# Nanobody variants against a Tissierellales acyl carrier protein

Target, an acyl carrier protein from Tissierellales: MDKKEIVQSLKKIFSKYFNIDEEFKEENFDKALTGFFSFDYSDLVYLYILIEEIFNITIDGRQLREYRFNTVNGIVKVVMESMPI

Starting nanobody (VHH): QVQLQESGGGLVQAGGSLRLSCAASGSTISNYLVGWYRQAPGKEREFVAAIFRDVLIFYADSVKGRFTISRDNAKNTVYLQMNSLKPEDTAVYYCAVDVGRRGAHRYWGQGTQVTVSS

Predicted complex (target, then binder):
């Protein structure tokens, strides 16, 4: 699964589960979810659960910090690193 | 129903350390978001740290590098190691577990007092 496919799936997740549509664009992909996108920490946990389920992956918590999972680009990288080769 | 009991609070001099414990009973908390919050006199309760499984760990900016949240699933317990304590850390510290989306079903402990003297 390449970056474009991951981003398209994240777009659907942000739209369906968080009602974020217009703001989901590349210029905002390095902005903090807890800032620009107004996520609280419960939202980040919910997003984490959705990502594991939808991408059928297990994310290794030892390699994950809130800063890596607190931007769209960070999430894309975590998803790519968590997929089997 | 989950029940939470905090312990480990007390009086400590500035620069000192304390370790808070949040023991849960009535339900296993390993799959829920568990957090520490604090409330100083005359202030609103504020977020300190939270942990979800071994994956997501969050800290308030005011405690980063000084506090460490952890858990022991065998004991159904979450810990807050507080180092380099400052007088502004003085507060009642509460443990909370979120069992619903976005904190819709949050259960609180009774709190433990932490007092940091100069």
């Amino acid at each position: 699964m390449d970056k474009k496919e991951i981003v398209q799936s994240l777009k659907k997740i942000f739209s369906k589960y968080f009602n974020i549509d217009e703001e989901f664009k590349e210029e905002n992909f390095d902005k903090a979810l807890t800032g620009f996108f107004s996520f609280d920490y419960s939202d980040l946990v919910y997003l984490y659960i959705l990502i594991e389920e939808i991408f059928n992956i297990t994310i290794d918590g030892r390699q994950l910090r809130e800063y890596r999972f607190n931007t769209v680009n960070g999430i894309v990288k975590v998803v790519m690193e968590s997929m089997p080769i | 129903q989950v029940q939470l009991q905090e312990s480990g609070g007390g009086l400590v001099q500035a620069g000192g350390s304390l370790r808070l414990s949040c023991a849960a009973s009535g339900s296993t908390i390993s799959n829920y978001l568990v957090g520490w919050y604090r409330q100083a006199p005359g202030k609103e309760r504020e977020f300190v740290a939270a942990i979800f499984r071994d994956v997501l760990i969050f800290y308030a900016d005011s405690v980063k590098g000084r506090f460490t949240i952890s858990r022991d699933n065998a004991k159904n317990t979450v810990y807050l190691q507080m180092n380099s304590l400052k007088p502004e850390d003085t507060a009642v510290y509460y443990c909370a577990v979120d069992v619903g989306r976005r904190g819709a079903h949050r259960y609180w402990g009774q709190g433990t007092q932490v007092t940091v003297s100069s």

The site is mostly helical. It centers on the target's Tyr41 to Ile54, a mix of aromatic, aliphatic and acidic residues, and includes Tyr17, Phe18, Gly61, Arg62 and the loop residue Phe69. Numbering is sequential along each chain, not by an antibody scheme.

All structures and changes in binding here are predictions, not measurements. Each variant carries two binder swaps and is compared with the parent, the best design so far. The starting nanobody has no reliable pose on the target.

## 1. F58H/R101Y

Swapping F58H in CDR2 and R101Y in CDR3 is computed to be unfavorable. Neither parent nor variant docks convincingly, so contacts cannot explain the difference.

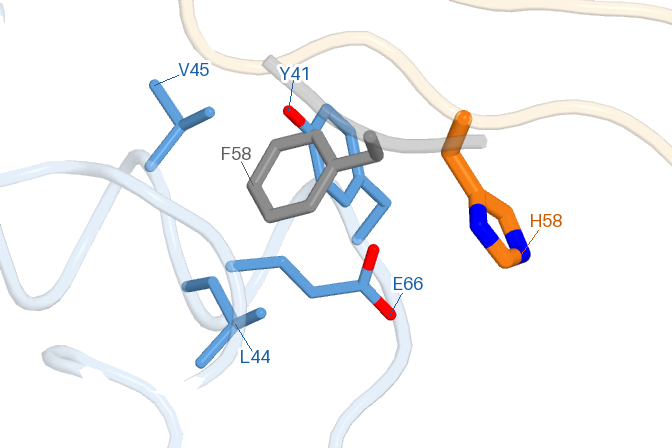
F58H near target Tyr41, Leu44, Val45 and Glu66, with the old side chain gray, the new one orange and target residues blue. These views use one predicted model apiece and draw its polar contacts as dashes; some don't hold up in repeat predictions, and the text doesn't count them.

## 2. Y59I/G103P

Y59I in CDR2 with G103P in CDR3 is computed to be favorable, and becomes the parent. A credible pose appears, although neither new residue touches the target consistently. The effect may be indirect: proline restricts the backbone where glycine leaves it flexible, and could help shape CDR3.

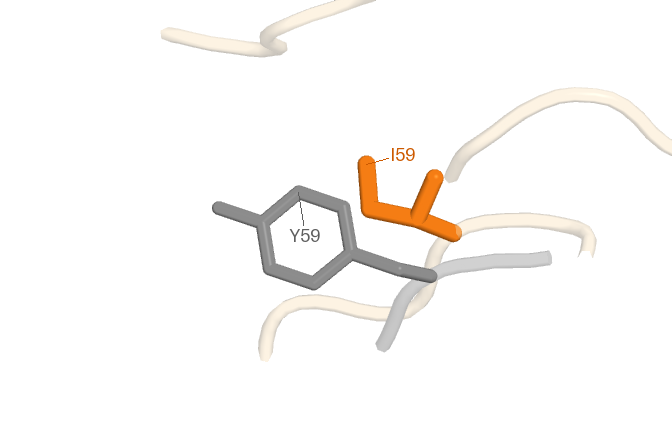
Y59I, with no target residue near enough to draw.

## 3. V55W/A104R

For V55W in CDR2 and A104R in CDR3, the prediction is unfavorable. In the parent, Val55 lies against target Tyr48 and Leu64, and Ala104 grazes target Ser42. Both replacements are much larger and may be hard to accommodate in this parent; the variant has no dependable pose.

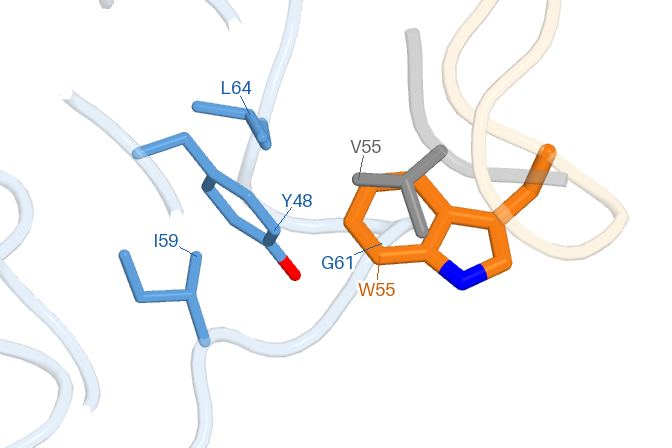
V55W with target Tyr48, Ile59, Gly61 and Leu64.

## 4. F52I/R102L

F52I in CDR2 plus R102L in CDR3 is computed to be strongly unfavorable. The parent's Phe52 covers target Val45, Tyr48 and Ile49, while its Arg102 rests on target Phe18 and Tyr46 and forms a salt bridge with Asp43. The swaps remove an aromatic face and a charge together, and the pose becomes uncertain.

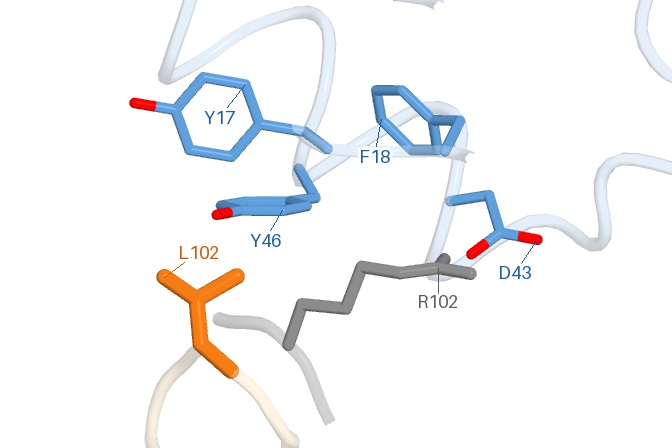
R102L, laid onto the parent's pose, with target Tyr17, Phe18, Asp43 and Tyr46.

## 5. F52L/F58R

Two CDR2 swaps, F52L/F58R, also come out strongly unfavorable in the computation. No reliable pose remains. Leucine offers less surface than Phe52 to target Val45, Tyr48 and Ile49, and arginine puts a charge where Phe58 met target Tyr41 and Leu44. Either could disrupt this hydrophobic patch.

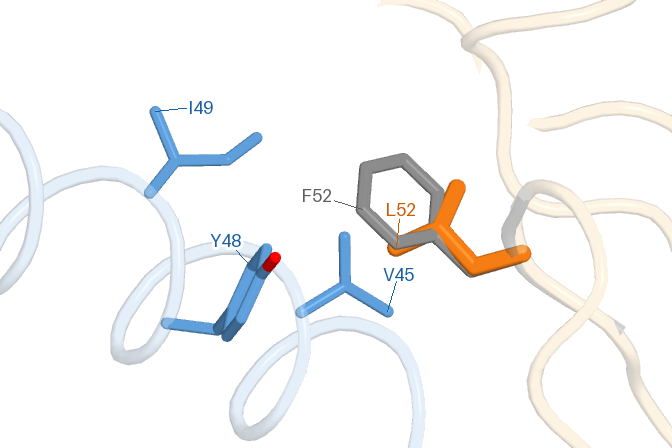
F52L, laid onto the parent's pose, with target Val45, Tyr48 and Ile49.

## 6. F58I/R101P

The computed effect of F58I/R101P is unfavorable, and the docking is again uncertain. Isoleucine keeps position 58 hydrophobic but lacks the flat ring that lay against target Tyr41 and Leu44. Proline replaces the long side chain that reached target Tyr46 and may also distort CDR3.

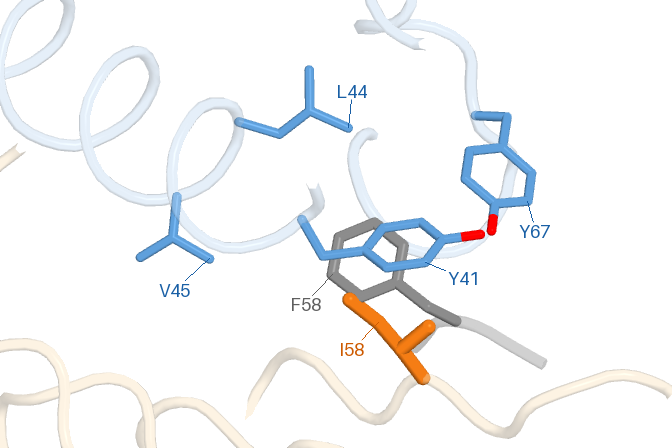
F58I with target Tyr41, Leu44, Val45 and Tyr67.

## 7. F58H/R102N

Pairing F58H with R102N is predicted to be unfavorable. Histidine is a smaller, more polar partner for target Tyr41 and Leu44, and asparagine cannot form Arg102's salt bridge to target Asp43. Without a trustworthy pose, both explanations are tentative.

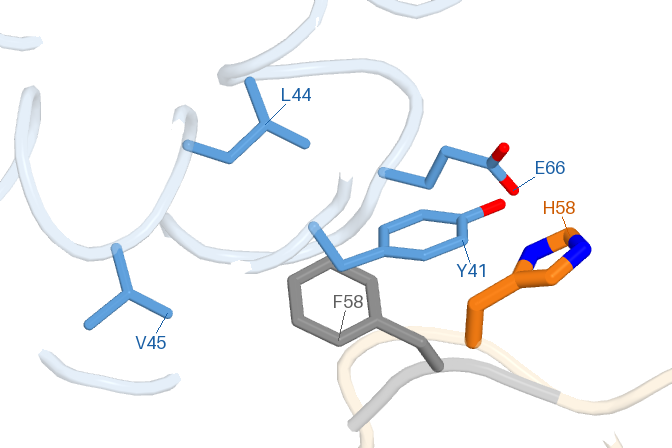
F58H with target Tyr41, Leu44, Val45 and Glu66.

## 8. L56W/R101K

L56W in CDR2 together with R101K is computed to be favorable, and both swaps carry forward. Leu56 touched target Val45, Tyr48 and Leu64. Trp56 keeps the first two and trades Leu64 for Leu44 and Phe69, suggesting that the broad indole fills this hydrophobic surface better. Lys101 preserves the contact with target Tyr46, and the binder's Arg102 gains a hydrogen bond to the backbone of target Phe18. The two swaps' contributions cannot be separated.

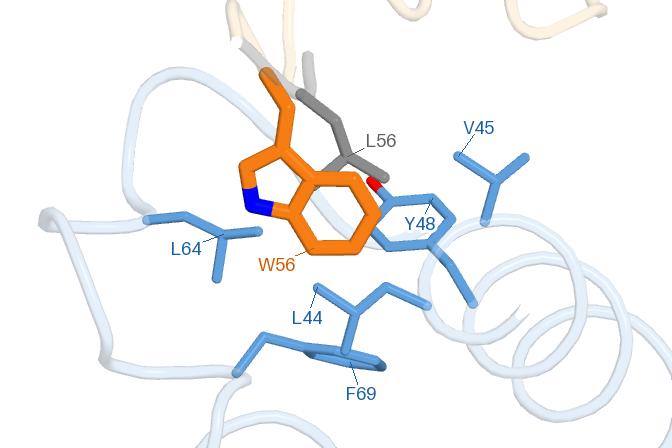
L56W with target Leu44, Val45, Tyr48, Leu64 and Phe69.

## 9. D54K/K101M

With D54K in CDR2 and K101M, the computed change is strongly unfavorable. Asp54 brushed target Gly61 and Arg62; lysine makes no lasting contact, perhaps because the arginine repels it. Met101 retains target Tyr46 and adds Ile49, but elsewhere Val55 leaves target Tyr48, and Arg102 loses both its packing and its hydrogen bond with target Phe18.

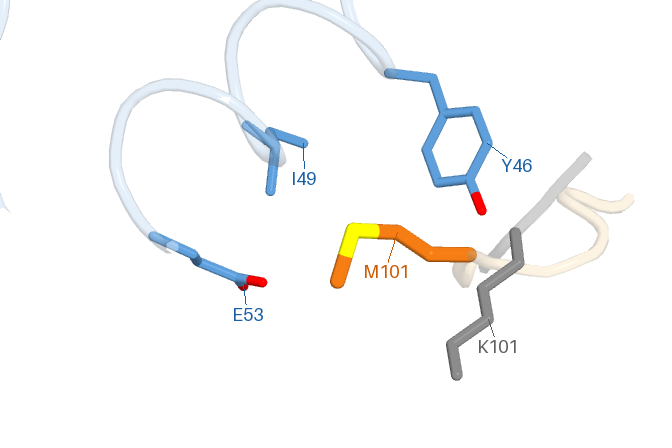
K101M with target Tyr46, Ile49 and Glu53.

## 10. D54E/R102K

D54E/R102K preserves both charges and is computed to be unfavorable. Glu54 loses the light contact with target Gly61 and Arg62. Lys102 keeps target Phe18, Tyr46 and the Asp43 salt bridge, exchanging the hydrogen bond to Phe18 for one from its own backbone to Tyr46. Val55 leaves target Tyr48, while Arg53 gains a hydrogen bond to that tyrosine and Phe58 reaches target Val45. These mixed changes do not clearly explain the result.

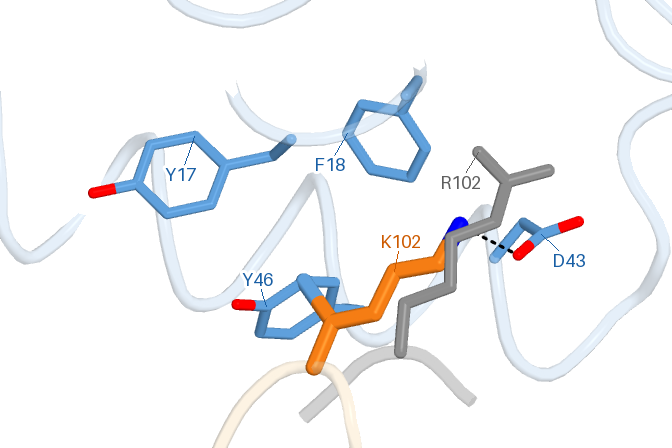
R102K with target Tyr17, Phe18, Asp43 and Tyr46.

## 11. V55W/A104R

On the current parent, V55W/A104R is computed to be strongly favorable and is carried forward. Trp55 keeps valine's contacts with target Tyr48 and Gly61 and extends to Arg62. Where alanine only grazed target Ser42, Arg104 hydrogen-bonds to its backbone, forms a salt bridge with Asp43 and lies against Tyr46.

The rest of CDR3 rearranges. Arg102 leaves target Phe18 and Asp43 for Tyr17, Leu50 and a salt bridge with Glu53. Lys101 trades packing on target Tyr46 for a backbone hydrogen bond to it, and touches Ile49. The binder's Tyr37 and Ala50 now engage target Tyr41, and Phe58 gains target Val45.

The same pair was computed to be unfavorable in variant 3. The two parents differ only by L56W/R101K, so the benefit appears to depend on one or both of those swaps.

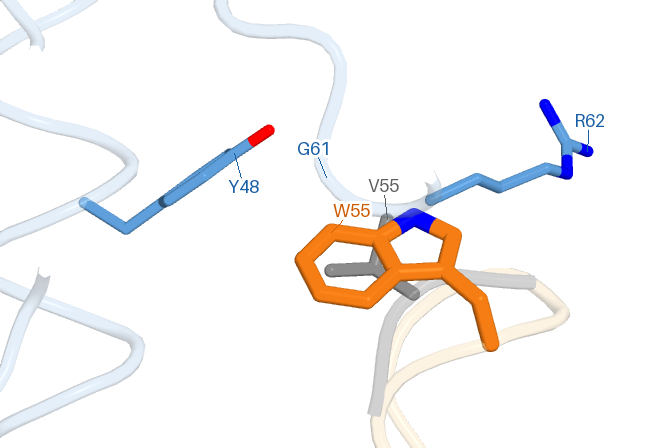
V55W with target Tyr48, Gly61 and Arg62, the old binder laid onto the new pose.

## 12. R102V/R104S

Replacing two CDR3 arginines, R102V/R104S, gives an unfavorable prediction. The salt bridges to target Glu53 and Asp43 both disappear, along with the arginines' other contacts. Val102 only skims target Ser42, and Ser104 has no stable partner. Lys101 returns to packing on target Tyr46, losing its hydrogen bond and Ile49. Short, neutral side chains seem poorly matched to this acidic, tyrosine-rich surface.

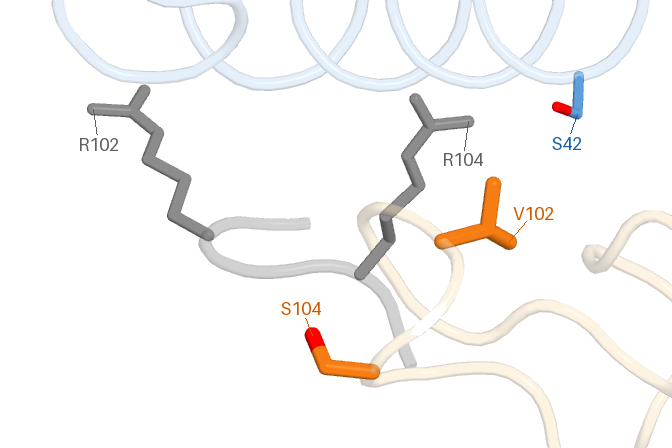
R102V and R104S with target Ser42, the old binder laid onto the new pose.

## 13. F52Y/W56H

F52Y/W56H is computed to be highly unfavorable, leaving no credible pose. Phe52 and Trp56 shared target Val45 and Tyr48, with Ile49 and Leu44 on either side. An added hydroxyl and a smaller, more polar ring may both be costly against this nonpolar patch.

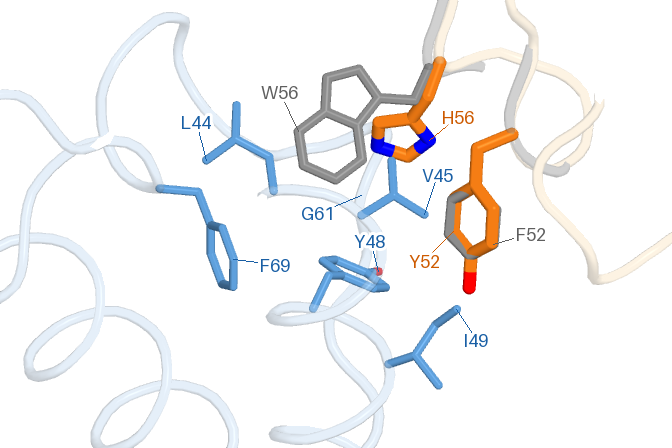
W56H and F52Y, laid onto the parent's pose, with target Leu44, Val45, Tyr48, Ile49, Gly61 and Phe69.

## 14. F52Y/R104F

The computation finds F52Y/R104F unfavorable. Tyr52 keeps all of phenylalanine's contacts with target Val45, Tyr48 and Ile49, so the hydroxyl does not by itself prevent docking. Phe104 lies against target Tyr46 and Ile49 but gives up the Asp43 salt bridge and the Ser42 hydrogen bond, a plausible source of the loss.

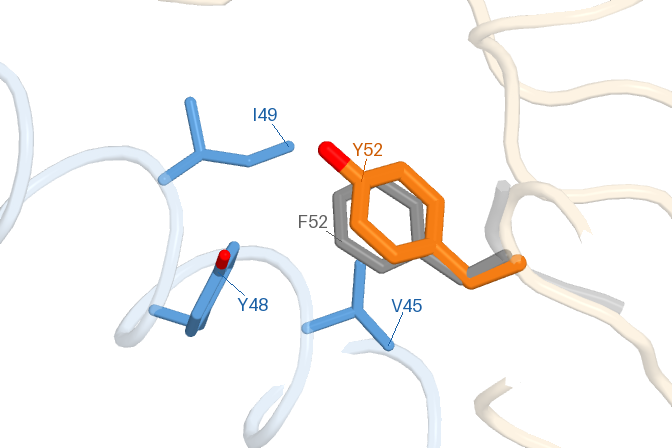
F52Y with target Val45, Tyr48 and Ile49.

## 15. W55S/W56M

Removing both CDR2 tryptophans through W55S/W56M is computed to be very unfavorable. The rings flanked target Tyr48, Trp55 also covering Gly61 and Arg62, and Trp56 covering Leu44 and Val45. Serine and methionine probably cannot replace that much surface, and the pose is no longer reliable.

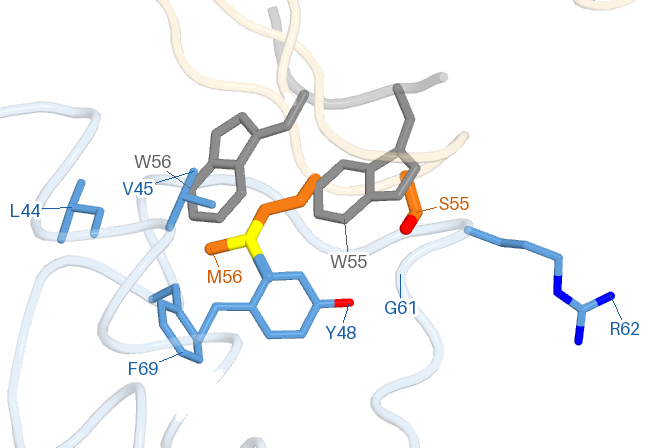
W56M and W55S with target Leu44, Val45, Tyr48, Gly61, Arg62 and Phe69.

## 16. D54A/F58M

D54A/F58M has an unfavorable computed effect. In this parent Asp54 forms a salt bridge with target Arg62, which alanine cannot keep. Met58 still touches target Tyr41 and Val45, but the binder's Leu33, Tyr37 and Ala50 all lose Tyr41. Phe58's ring may help hold that cluster together, although the loss at position 54 could also be responsible.

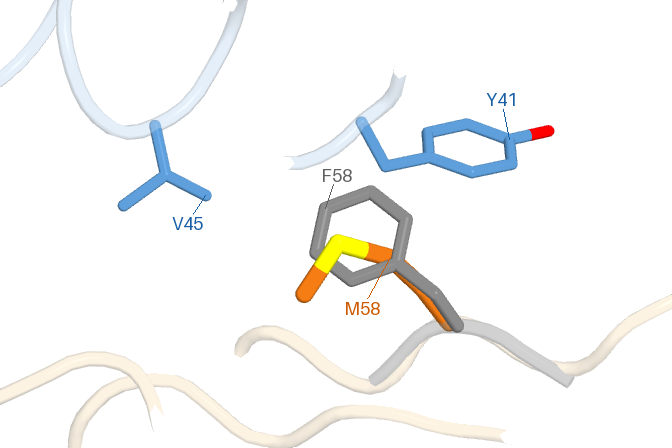
F58M with target Tyr41 and Val45.

## The resulting design

Variant 11 is the best overall. It carries V55W/L56W/Y59I/R101K/G103P/A104R, has a confidently modelled interface and is computed to be far more favorable than the start.

Final sequence: QVQLQESGGGLVQAGGSLRLSCAASGSTISNYLVGWYRQAPGKEREFVAAIFRDWWIFIADSVKGRFTISRDNAKNTVYLQMNSLKPEDTAVYYCAVDVGKRPRHRYWGQGTQVTVSS

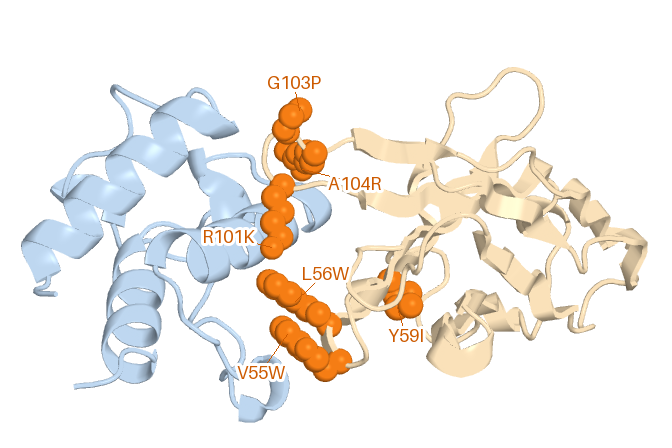
The final complex, with the target pale blue, the binder pale orange and side chains that differ from the start as orange spheres.

## What the target wants

The predictions favor large aromatic side chains in CDR2: Phe52, Trp55, Trp56 and Phe58 cover target Tyr41, Leu44, Val45, Tyr48 and Ile49. Target Tyr41 is further enclosed by the binder's Leu33, Ala50 and framework Phe47, with a hydrogen bond from framework Tyr37.

Around that core, they favor complementary charges. Binder Arg53 pairs with target Glu52, Asp54 with Arg62, Arg102 with Glu53, and Arg104 with Asp43. The two CDR3 arginines also lie against target tyrosines, so their length probably matters as well as their charge. Lys101 adds packing and a backbone hydrogen bond, while Ile59 and Pro103 may help indirectly.

The predictions argue against shrinking the aromatics or making them polar, replacing Asp54, or neutralizing the CDR3 arginines. Every swap was tested in a pair, so these preferences are inferences, and a pair computed to be unfavorable on one parent can be favorable once its neighbors change.